# An antibody Fv against the tyrosine loop of IF-1

A loop tyrosine, offering both an aromatic face and a hydroxyl group, marked the site on translation initiation factor IF-1 addressed by this series of antibody Fv variants. All structures and outcomes described here were computed predictions, and none was measured in an experiment.

Target sequence: MNAFTAEGTVTDCLRSATFRVELTNGHTVLAHLSGRVRKNYIKVMLGDRVQVELSPYDLTKGRITYRFRT

Starting design: VH: EVQLVESGGGLVQPGGSLRLSCAASGFTVSDYLMNWVRQAPGKGLEWVGQIKAKWLSSTTHYAESVKGRFTISRDDSKNSLYLQMNSLKTEDTAVYYCARHAVDKDYDYYYWGQGTTVTVSS VL: DIVMTQTPLSLSVTPGQPASISCKSSQSVEDEDVFVFLNWVLQKPGQSPQRLIYEASIRDSGVPDRFSGSGSGTDFTLKISRVEAEDVGVYYCMQIYEPITFGQGTKLEIK

Co-folded model of the target and the binder:
Amino acid sequence: MNAFTAEGTVTDCLRSATFRVELTNGHTVLAHLSGRVRKNYIKVMLGDRVQVELSPYDLTKGRITYRFRT
Amino acid sequence: EVQLVESGGGLVQPGGSLRLSCAASGFTVSDYLMNWVRQAPGKGLEWVGQIKAKWLSSTTHYAESVKGRFTISRDDSKNSLYLQMNSLKTEDTAVYYCARHAVDKDYDYYYWGQGTTVTVSS
Amino acid sequence: DIVMTQTPLSLSVTPGQPASISCKSSQSVEDEDVFVFLNWVLQKPGQSPQRLIYEASIRDSGVPDRFSGSGSGTDFTLKISRVEAEDVGVYYCMQIYEPITFGQGTKLEIK
Repeated sequence: MNAFTAEGTVTDCLRSATFRVELTNGHTVLAHLSGRVRKNYIKVMLGDRVQVELSPYDLTKGRITYRFRT
Repeated sequence: EVQLVESGGGLVQPGGSLRLSCAASGFTVSDYLMNWVRQAPGKGLEWVGQIKAKWLSSTTHYAESVKGRFTISRDDSKNSLYLQMNSLKTEDTAVYYCARHAVDKDYDYYYWGQGTTVTVSS
Repeated sequence: DIVMTQTPLSLSVTPGQPASISCKSSQSVEDEDVFVFLNWVLQKPGQSPQRLIYEASIRDSGVPDRFSGSGSGTDFTLKISRVEAEDVGVYYCMQIYEPITFGQGTKLEIK
């Protein structure tokens, strides 16, 4: 299974550590923090630029795998 | 209004080839993840394969039962999806549906066409 | 492939009575215990399939609230609190976590 990655900006913080992310191409996805991001105690907030790994069979869902530093 | 219309089904002998078409209207087909799903007579639904949106490099994936024999393609200028079926077997007899998968939560409806029938028999 | 197993395969229900359909997957269809990639699909007689429930428990637009989905991990249930004549058809669970697979279907009839 090959997941695609994309970049986006957090536009909403939701319950249970999930986030709405607007990708650079304009598409919106719902994403959760990946296990690696959680293990490294990376906090994701509104407006953060993030890398999202998209679900290959449901493109409305993804994992936040990286938070970019401005 | 979103519509998907399959065509190209028919009767074909084992070992033959057939090309199915899916004409899309009401949306741009290259923006979406598109699937082929089939249903053998009196049986359940079986996923055949998919083609990803153009912004995901239009990569294709197939069920093991059809891998190497079936090819999914898309013609953006005609807003259409295709299924090329080669080396057909009697087990491929089914109604074939094309289906659109959503890319945004707020309009995340799964649309299906009406299907086209493929019969593979001697 | 993830195998989806439905029970029962056939159900005959008196109008107004409840119905319950079970779906079990051979492995988890949840992504790190957050998102659930389980849909319920209904195919009414002579029609194309239509989605009823996504993410195991969320009703699609226009689906009556007598339909409810529940479950997690590998065990999922679709319930109809009061069956109506329009509910006749074949119900499939469908996973979209890995290459898509469907349950065998459960045929619902009115007696």

Numbering runs sequentially along each chain rather than by an antibody scheme. Binder residues are marked heavy or light, and all others belong to the target, including that tyrosine, Tyr57. Each round mutated the working design, the best so far, and was compared with it.

## The contacts around Leu59 and His32

Round 1 combined heavy Leu33Ile/light Asp31Glu. The leucine had rested on Leu59, while the aspartate had hydrogen-bonded to His32 and formed a salt bridge with Arg63. In the model, the pair seemed highly unfavorable to binding and was dropped. No reliable complex emerged, so the effects of altered branching and a longer acid could not be separated.

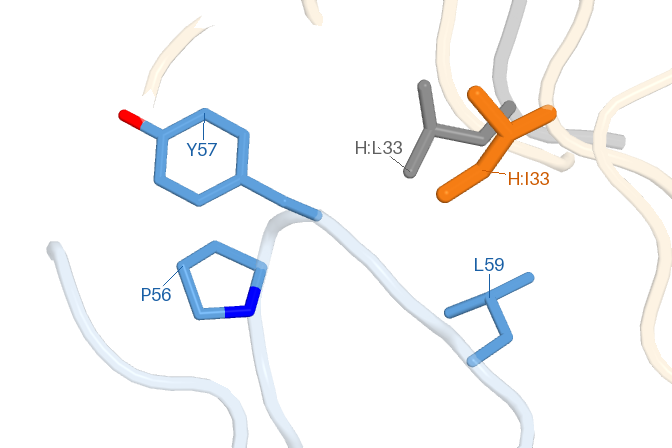
Heavy Leu33Ile is shown near Pro56, Tyr57 and Leu59, with the old side chain gray, the new one orange and target residues blue. Each close-up shows one of several predicted models, with close polar atoms joined by dashes; only those that persist from model to model count as bonds in the text.

Round 2 made heavy Leu56Phe/light Phe35Asn. The leucine had touched Phe4 and Leu59, and the phenylalanine had covered Thr18, Leu30, Ala31, His32 and Lys61. For predicted binding, the pair was very harmful and was discarded. The Fv could not be placed with confidence, perhaps because a small amide could not cover that broad patch.

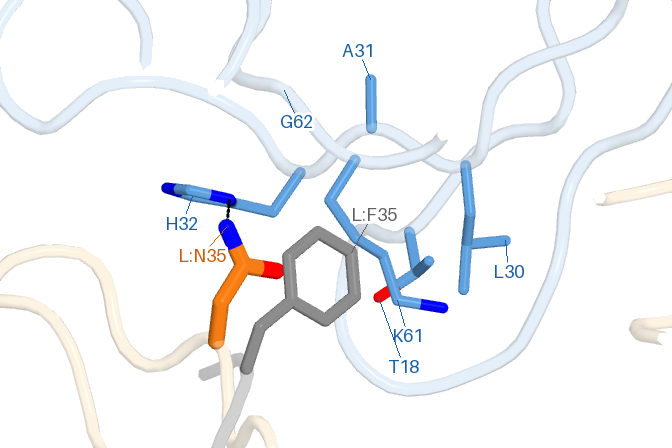
Light Phe35Asn is shown with Thr18, Leu30, His32 and Lys61.

Round 3 tried light Phe35Trp/Ile96Glu, changing the same ring and an isoleucine lying against Asp58. The variant was predicted to bind less strongly than the working design and was set aside. Tryptophan kept the patch and added a hydrogen bond to the Gly62 backbone, but glutamate brought negative charge near Asp58, and heavy Trp47 lost Tyr57. Either bulk or repulsion may have contributed.

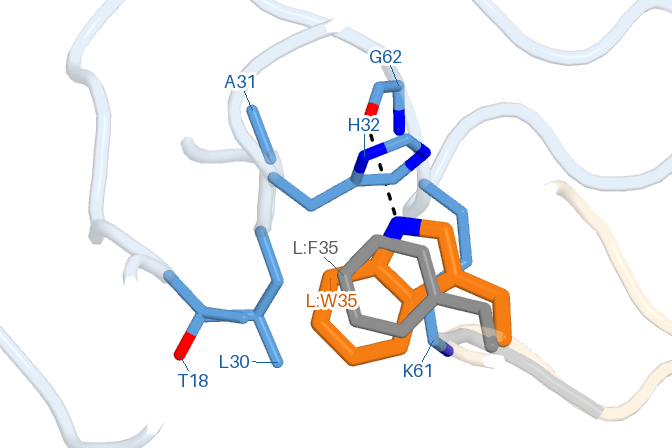
Light Phe35Trp is shown with Leu30, His32, Lys61 and Gly62.

## The heavy loops between His27 and Asp58

Round 4 introduced heavy Val103Gln/light Asp33Gly. The valine had touched Leu59, whereas the aspartate had no lasting target partner. Together the changes increased predicted affinity, and both entered the working design. Glutamine hydrogen-bonded to His27, while glycine made no steady contact. The new bond may have helped, but so might a more flexible, less acidic light loop.

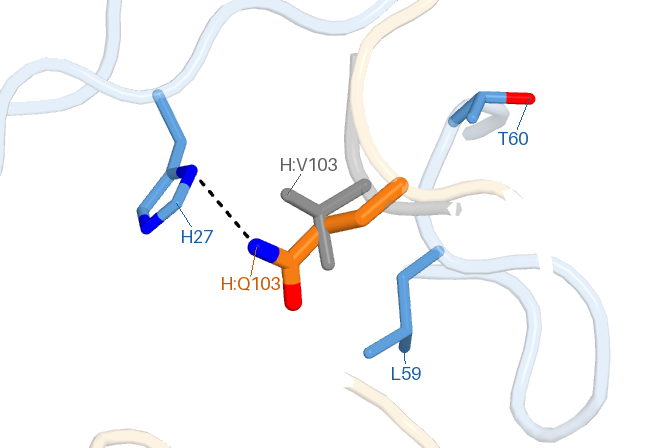
Heavy Val103Gln is shown with His27, Leu59 and Thr60.

Round 5 tested heavy His101Tyr, replacing a histidine that had bonded to the Tyr57 backbone and leaned on Asp58. The mutation seemed inconsequential for modelled binding and was not kept. The new tyrosine only grazed Tyr57, suggesting that the histidine's contacts were dispensable.

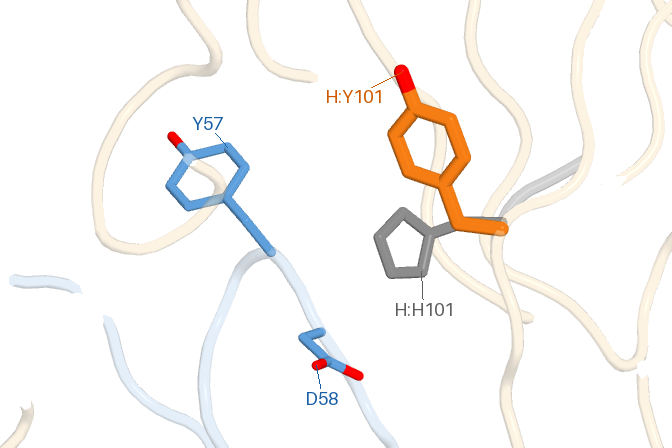
Heavy His101Tyr is shown beside Tyr57 and Asp58.

Round 6 made heavy Trp55Tyr, where the indole had lain across Leu23, Asn25, His27 and Leu54. For predicted binding it made little difference, and tryptophan stayed. Tyrosine retained all but Asn25, while heavy Leu56 gained Leu54 and light Ile96 gained Tyr57. A smaller aromatic ring apparently sufficed on this partly hydrophobic surface.

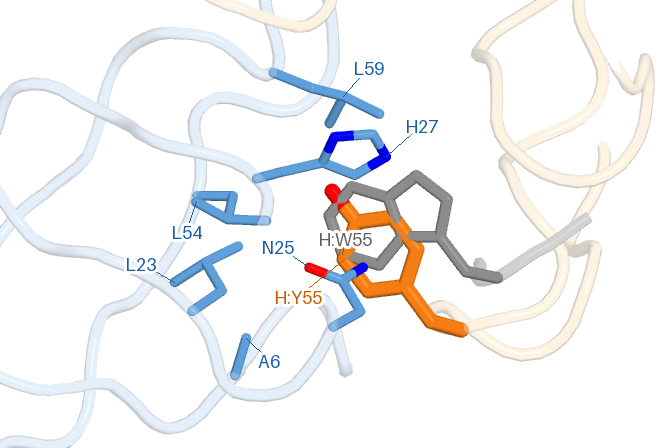
Heavy Trp55Tyr is shown with Leu23, Asn25, His27 and Leu54.

## The light chain at Lys61 and Arg63

Round 7 tried light Asp31Glu/Glu55Trp, altering the acids paired with Arg63 and Lys61, respectively. The variant was predicted to bind far less strongly and was rejected. It gave no dependable structure, although tryptophan could not have preserved a salt bridge to Lys61, a plausible part of the cost.

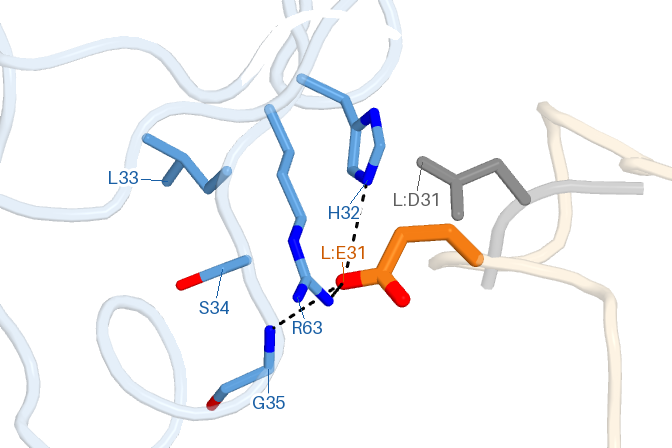
Light Asp31Glu is shown with His32, Ser34, Gly35 and Arg63.

Round 8 combined light Phe35His/Tyr97Phe/Pro99Leu. The phenylalanine had covered the Leu30 patch, the tyrosine had brushed Tyr57 and Arg63, and the proline had sat against Tyr57. These changes sharply decreased computed affinity and were not retained. With the binding mode uncertain, the smaller, more polar histidine was only one possible cause.

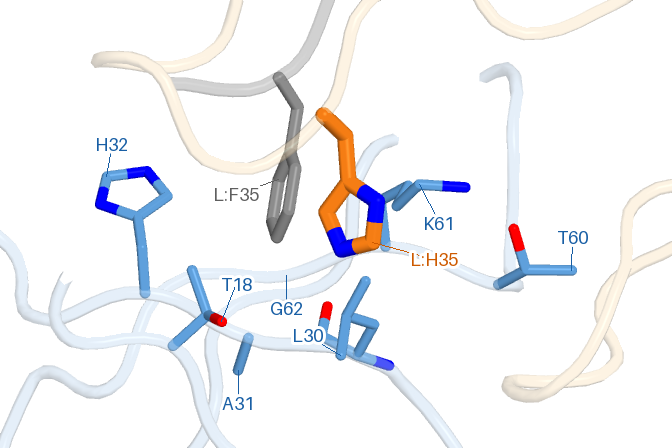
Light Phe35His, overlaid on the earlier design's pose, is shown with Thr18, Leu30, His32 and Lys61.

Round 9 made heavy Thr59Ala/light Phe35Met/light Phe37Leu. The threonine had touched Phe4, light Phe35 the Leu30 patch, and light Phe37 Ser55, Asp58 and Lys61. The set seemed strongly unfavorable to predicted binding and was dropped. No trustworthy complex resulted. Methionine and leucine remained hydrophobic, so flat aromatic shape may have mattered around Lys61, though the alanine could also have contributed.

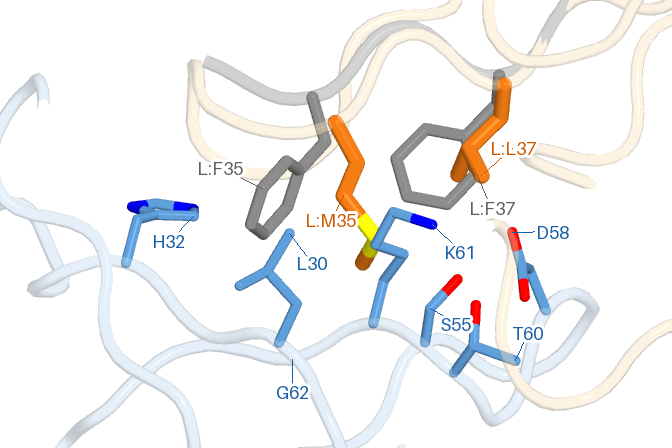
Light Phe35Met/Phe37Leu, overlaid on the earlier design's pose, is shown with Leu30, His32, Ser55, Asp58 and Lys61.

Round 10 introduced light Asp31Pro/Ile96Arg, replacing the partner of His32 and Arg63 and the neighbor of Asp58. For modelled binding, this was very harmful, and the working design stood. Arginine met Asp58 and bonded to the Tyr57 backbone, but proline held no target residue. Heavy Tyr107 gained Thr60, heavy His101 lost its Tyr57 bond, and light Glu32 traded its Gly35 backbone bond for one to His32. The new contacts probably could not offset losses that included the Arg63 salt bridge.

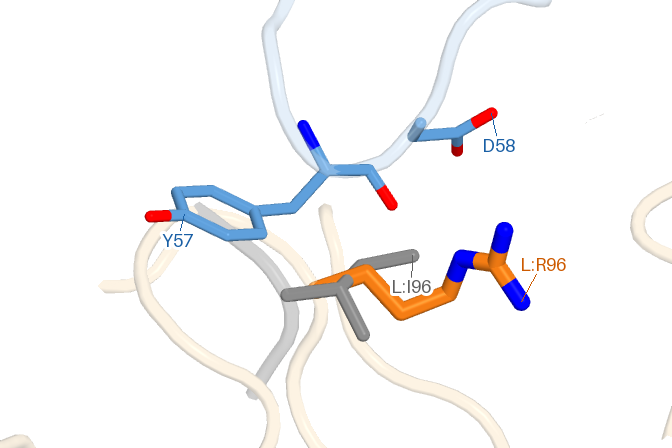
Light Ile96Arg is shown beside Tyr57 and Asp58.

## The Pro56 to Leu59 loop and its flanks

Round 11 combined heavy Lys52Tyr/light Phe37Val/light Tyr97Asn. The lysine had touched Phe4 and Pro56, bonding to the latter's backbone. The phenylalanine had met Ser55, Asp58 and Lys61, and the tyrosine had skimmed Tyr57 and Arg63. The variant was expected to bind far more weakly and was discarded. Its placement was unresolved, leaving no contacts to explain the decline.

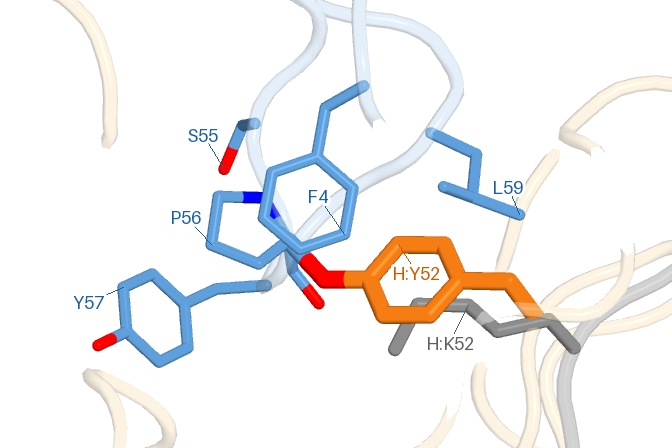
Heavy Lys52Tyr is shown with Phe4, Pro56, Tyr57 and Leu59.

Round 12 tried heavy Leu33Ser/light Glu32Trp. The leucine had contacted Leu59, and the glutamate had lain against His32 and Arg63 while bonding to the Gly35 backbone. The changes greatly decreased predicted affinity and were left behind. No convincing arrangement was found. Lost hydrophobic cover, or a bulky ring replacing an acid near Arg63, could have been responsible.

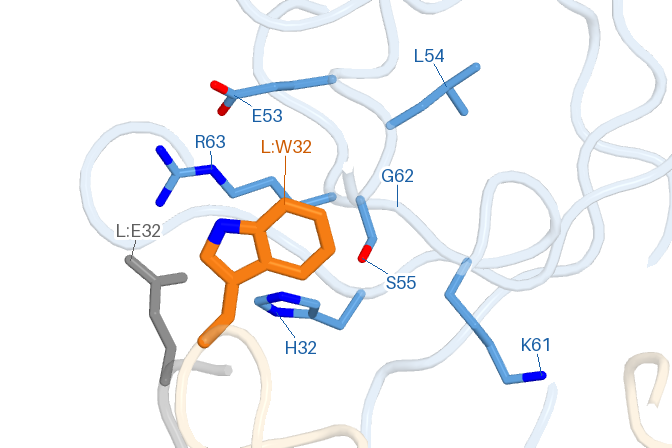
Light Glu32Trp is shown with His32, Lys61 and Arg63.

Round 13 tested heavy Ala53Pro, at a CDR-H2 position without persistent target contact. The mutation seemed highly favorable to predicted binding and joined the working design. Proline settled against Leu59 and heavy Leu56 reached Leu54, although heavy His101 lost its Tyr57 bond. The ring likely supplied nonpolar surface to Leu59 and may also have stiffened the loop in a suitable shape.

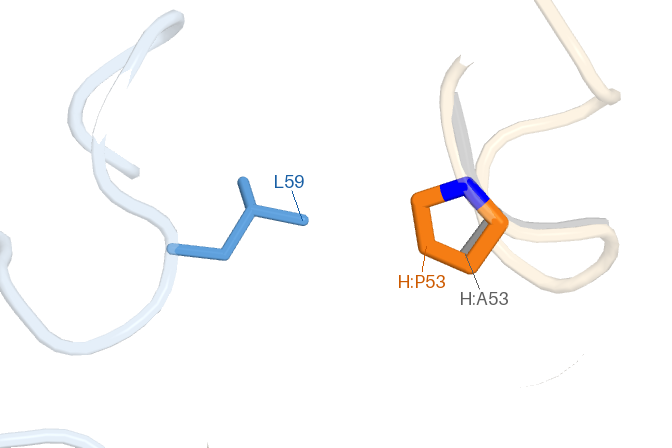
Heavy Ala53Pro is shown beside Leu59.

Round 14 made light Ile96Glu/Glu98Val/Ile100Pro in CDR-L3, where the old residues had touched Asp58, Met1 and Tyr57, respectively. For computed binding, the set was beneficial, and all three were carried forward. Proline kept the Tyr57 contact, valine brushed that residue, and heavy His101 regained its backbone bond. Light Glu96 again faced the like charge of Asp58, as in round 3, so it may have been tolerated within a better-shaped loop rather than helpful in itself.

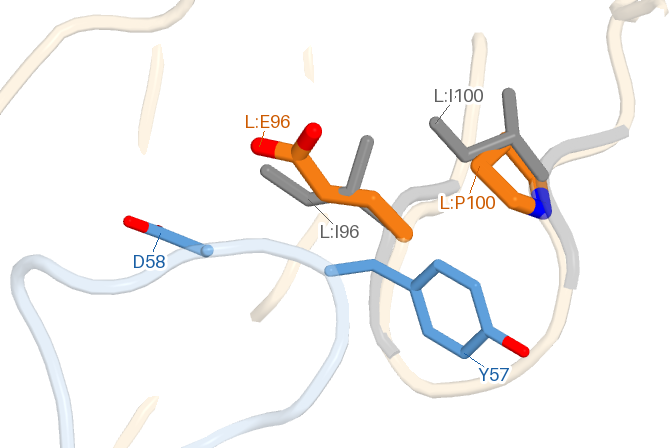
Light Ile96Glu/Ile100Pro is shown with Tyr57 and Asp58.

Round 15 introduced light Asp31Arg/Pro100Val. The aspartate had engaged His32 and Arg63, and the proline Tyr57. The variant was predicted to bind much less strongly and was rejected. Its geometry remained uncertain, but a positive charge facing Arg63 would plausibly have turned attraction into repulsion, and valine may have loosened CDR-L3.

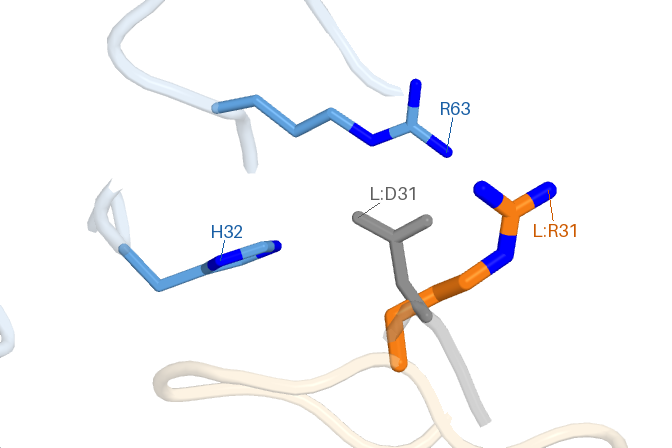
Light Asp31Arg, overlaid on the earlier design's pose, is shown with His32 and Arg63.

Round 16 combined heavy Leu56Asp/heavy Tyr107His/light Asp31Glu. The leucine had touched Phe4, Leu54 and Leu59, the tyrosine Thr60, and the aspartate His32 and Arg63. The changes decreased modelled affinity and were not adopted. Heavy Asp56 retained only Phe4, heavy His107 lost steady contact, and light Glu31 held His32 without the Arg63 bridge. Heavy Trp55 exchanged Leu23 for Phe4 and Leu59, while heavy Lys52 and heavy Thr59 left Phe4. Both charge in a hydrophobic patch and an overlong acid may have hurt.

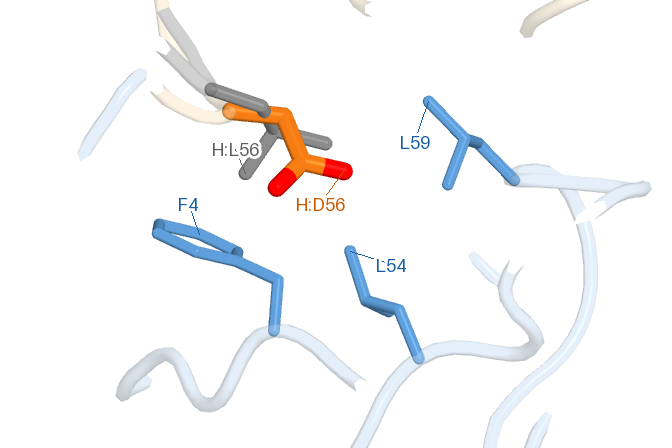
Heavy Leu56Asp is shown with Phe4, Leu54 and Leu59.

## The interface as a whole

The best design came from round 14 and was predicted to bind far better than the start, with a confidently modelled interface. It carried heavy Ala53Pro/Val103Gln and light Asp33Gly/Ile96Glu/Glu98Val/Ile100Pro.

Final design: VH: EVQLVESGGGLVQPGGSLRLSCAASGFTVSDYLMNWVRQAPGKGLEWVGQIKPKWLSSTTHYAESVKGRFTISRDDSKNSLYLQMNSLKTEDTAVYYCARHAQDKDYDYYYWGQGTTVTVSS VL: DIVMTQTPLSLSVTPGQPASISCKSSQSVEDEGVFVFLNWVLQKPGQSPQRLIYEASIRDSGVPDRFSGSGSGTDFTLKISRVEAEDVGVYYCMQEYVPPTFGQGTKLEIK

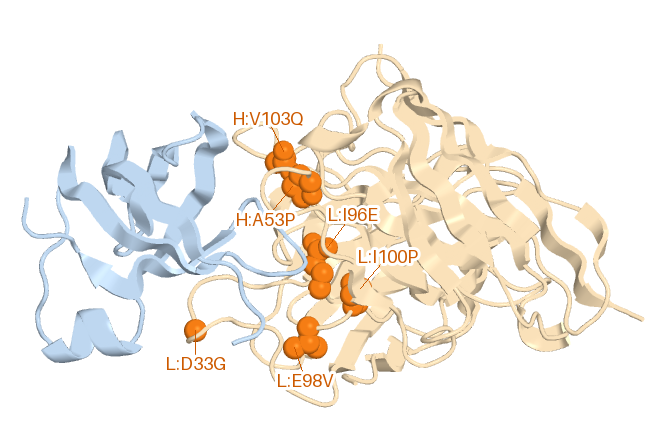
The whole final complex is shown with the target pale blue, the binder pale orange and side chains differing from the start as orange spheres.

The predictions favored nonpolar cover for Leu59 from heavy Leu33, heavy Leu56 and heavy Pro53, the only residue whose benefit was isolated. Around Tyr57 they favored an enclosure including heavy Trp47, light Pro99 and light Pro100, with heavy Lys52 bonding to the adjacent Pro56 backbone. Near His32, Lys61 and Arg63, the preferred design offered flat rings at light 35 and 37, a short aspartate at light 31, and glutamates at light 32 and 55. Heavy 55 and heavy 101 each accepted tyrosine without gain.

The predictions argued against replacing light Asp31 or light Phe35, shrinking light Phe37, exchanging those glutamates for bulky rings, and putting polar side chains in place of the leucines around Leu59. Each of these cautions rested on mutations made in combination, so none fixed the cost of a single residue.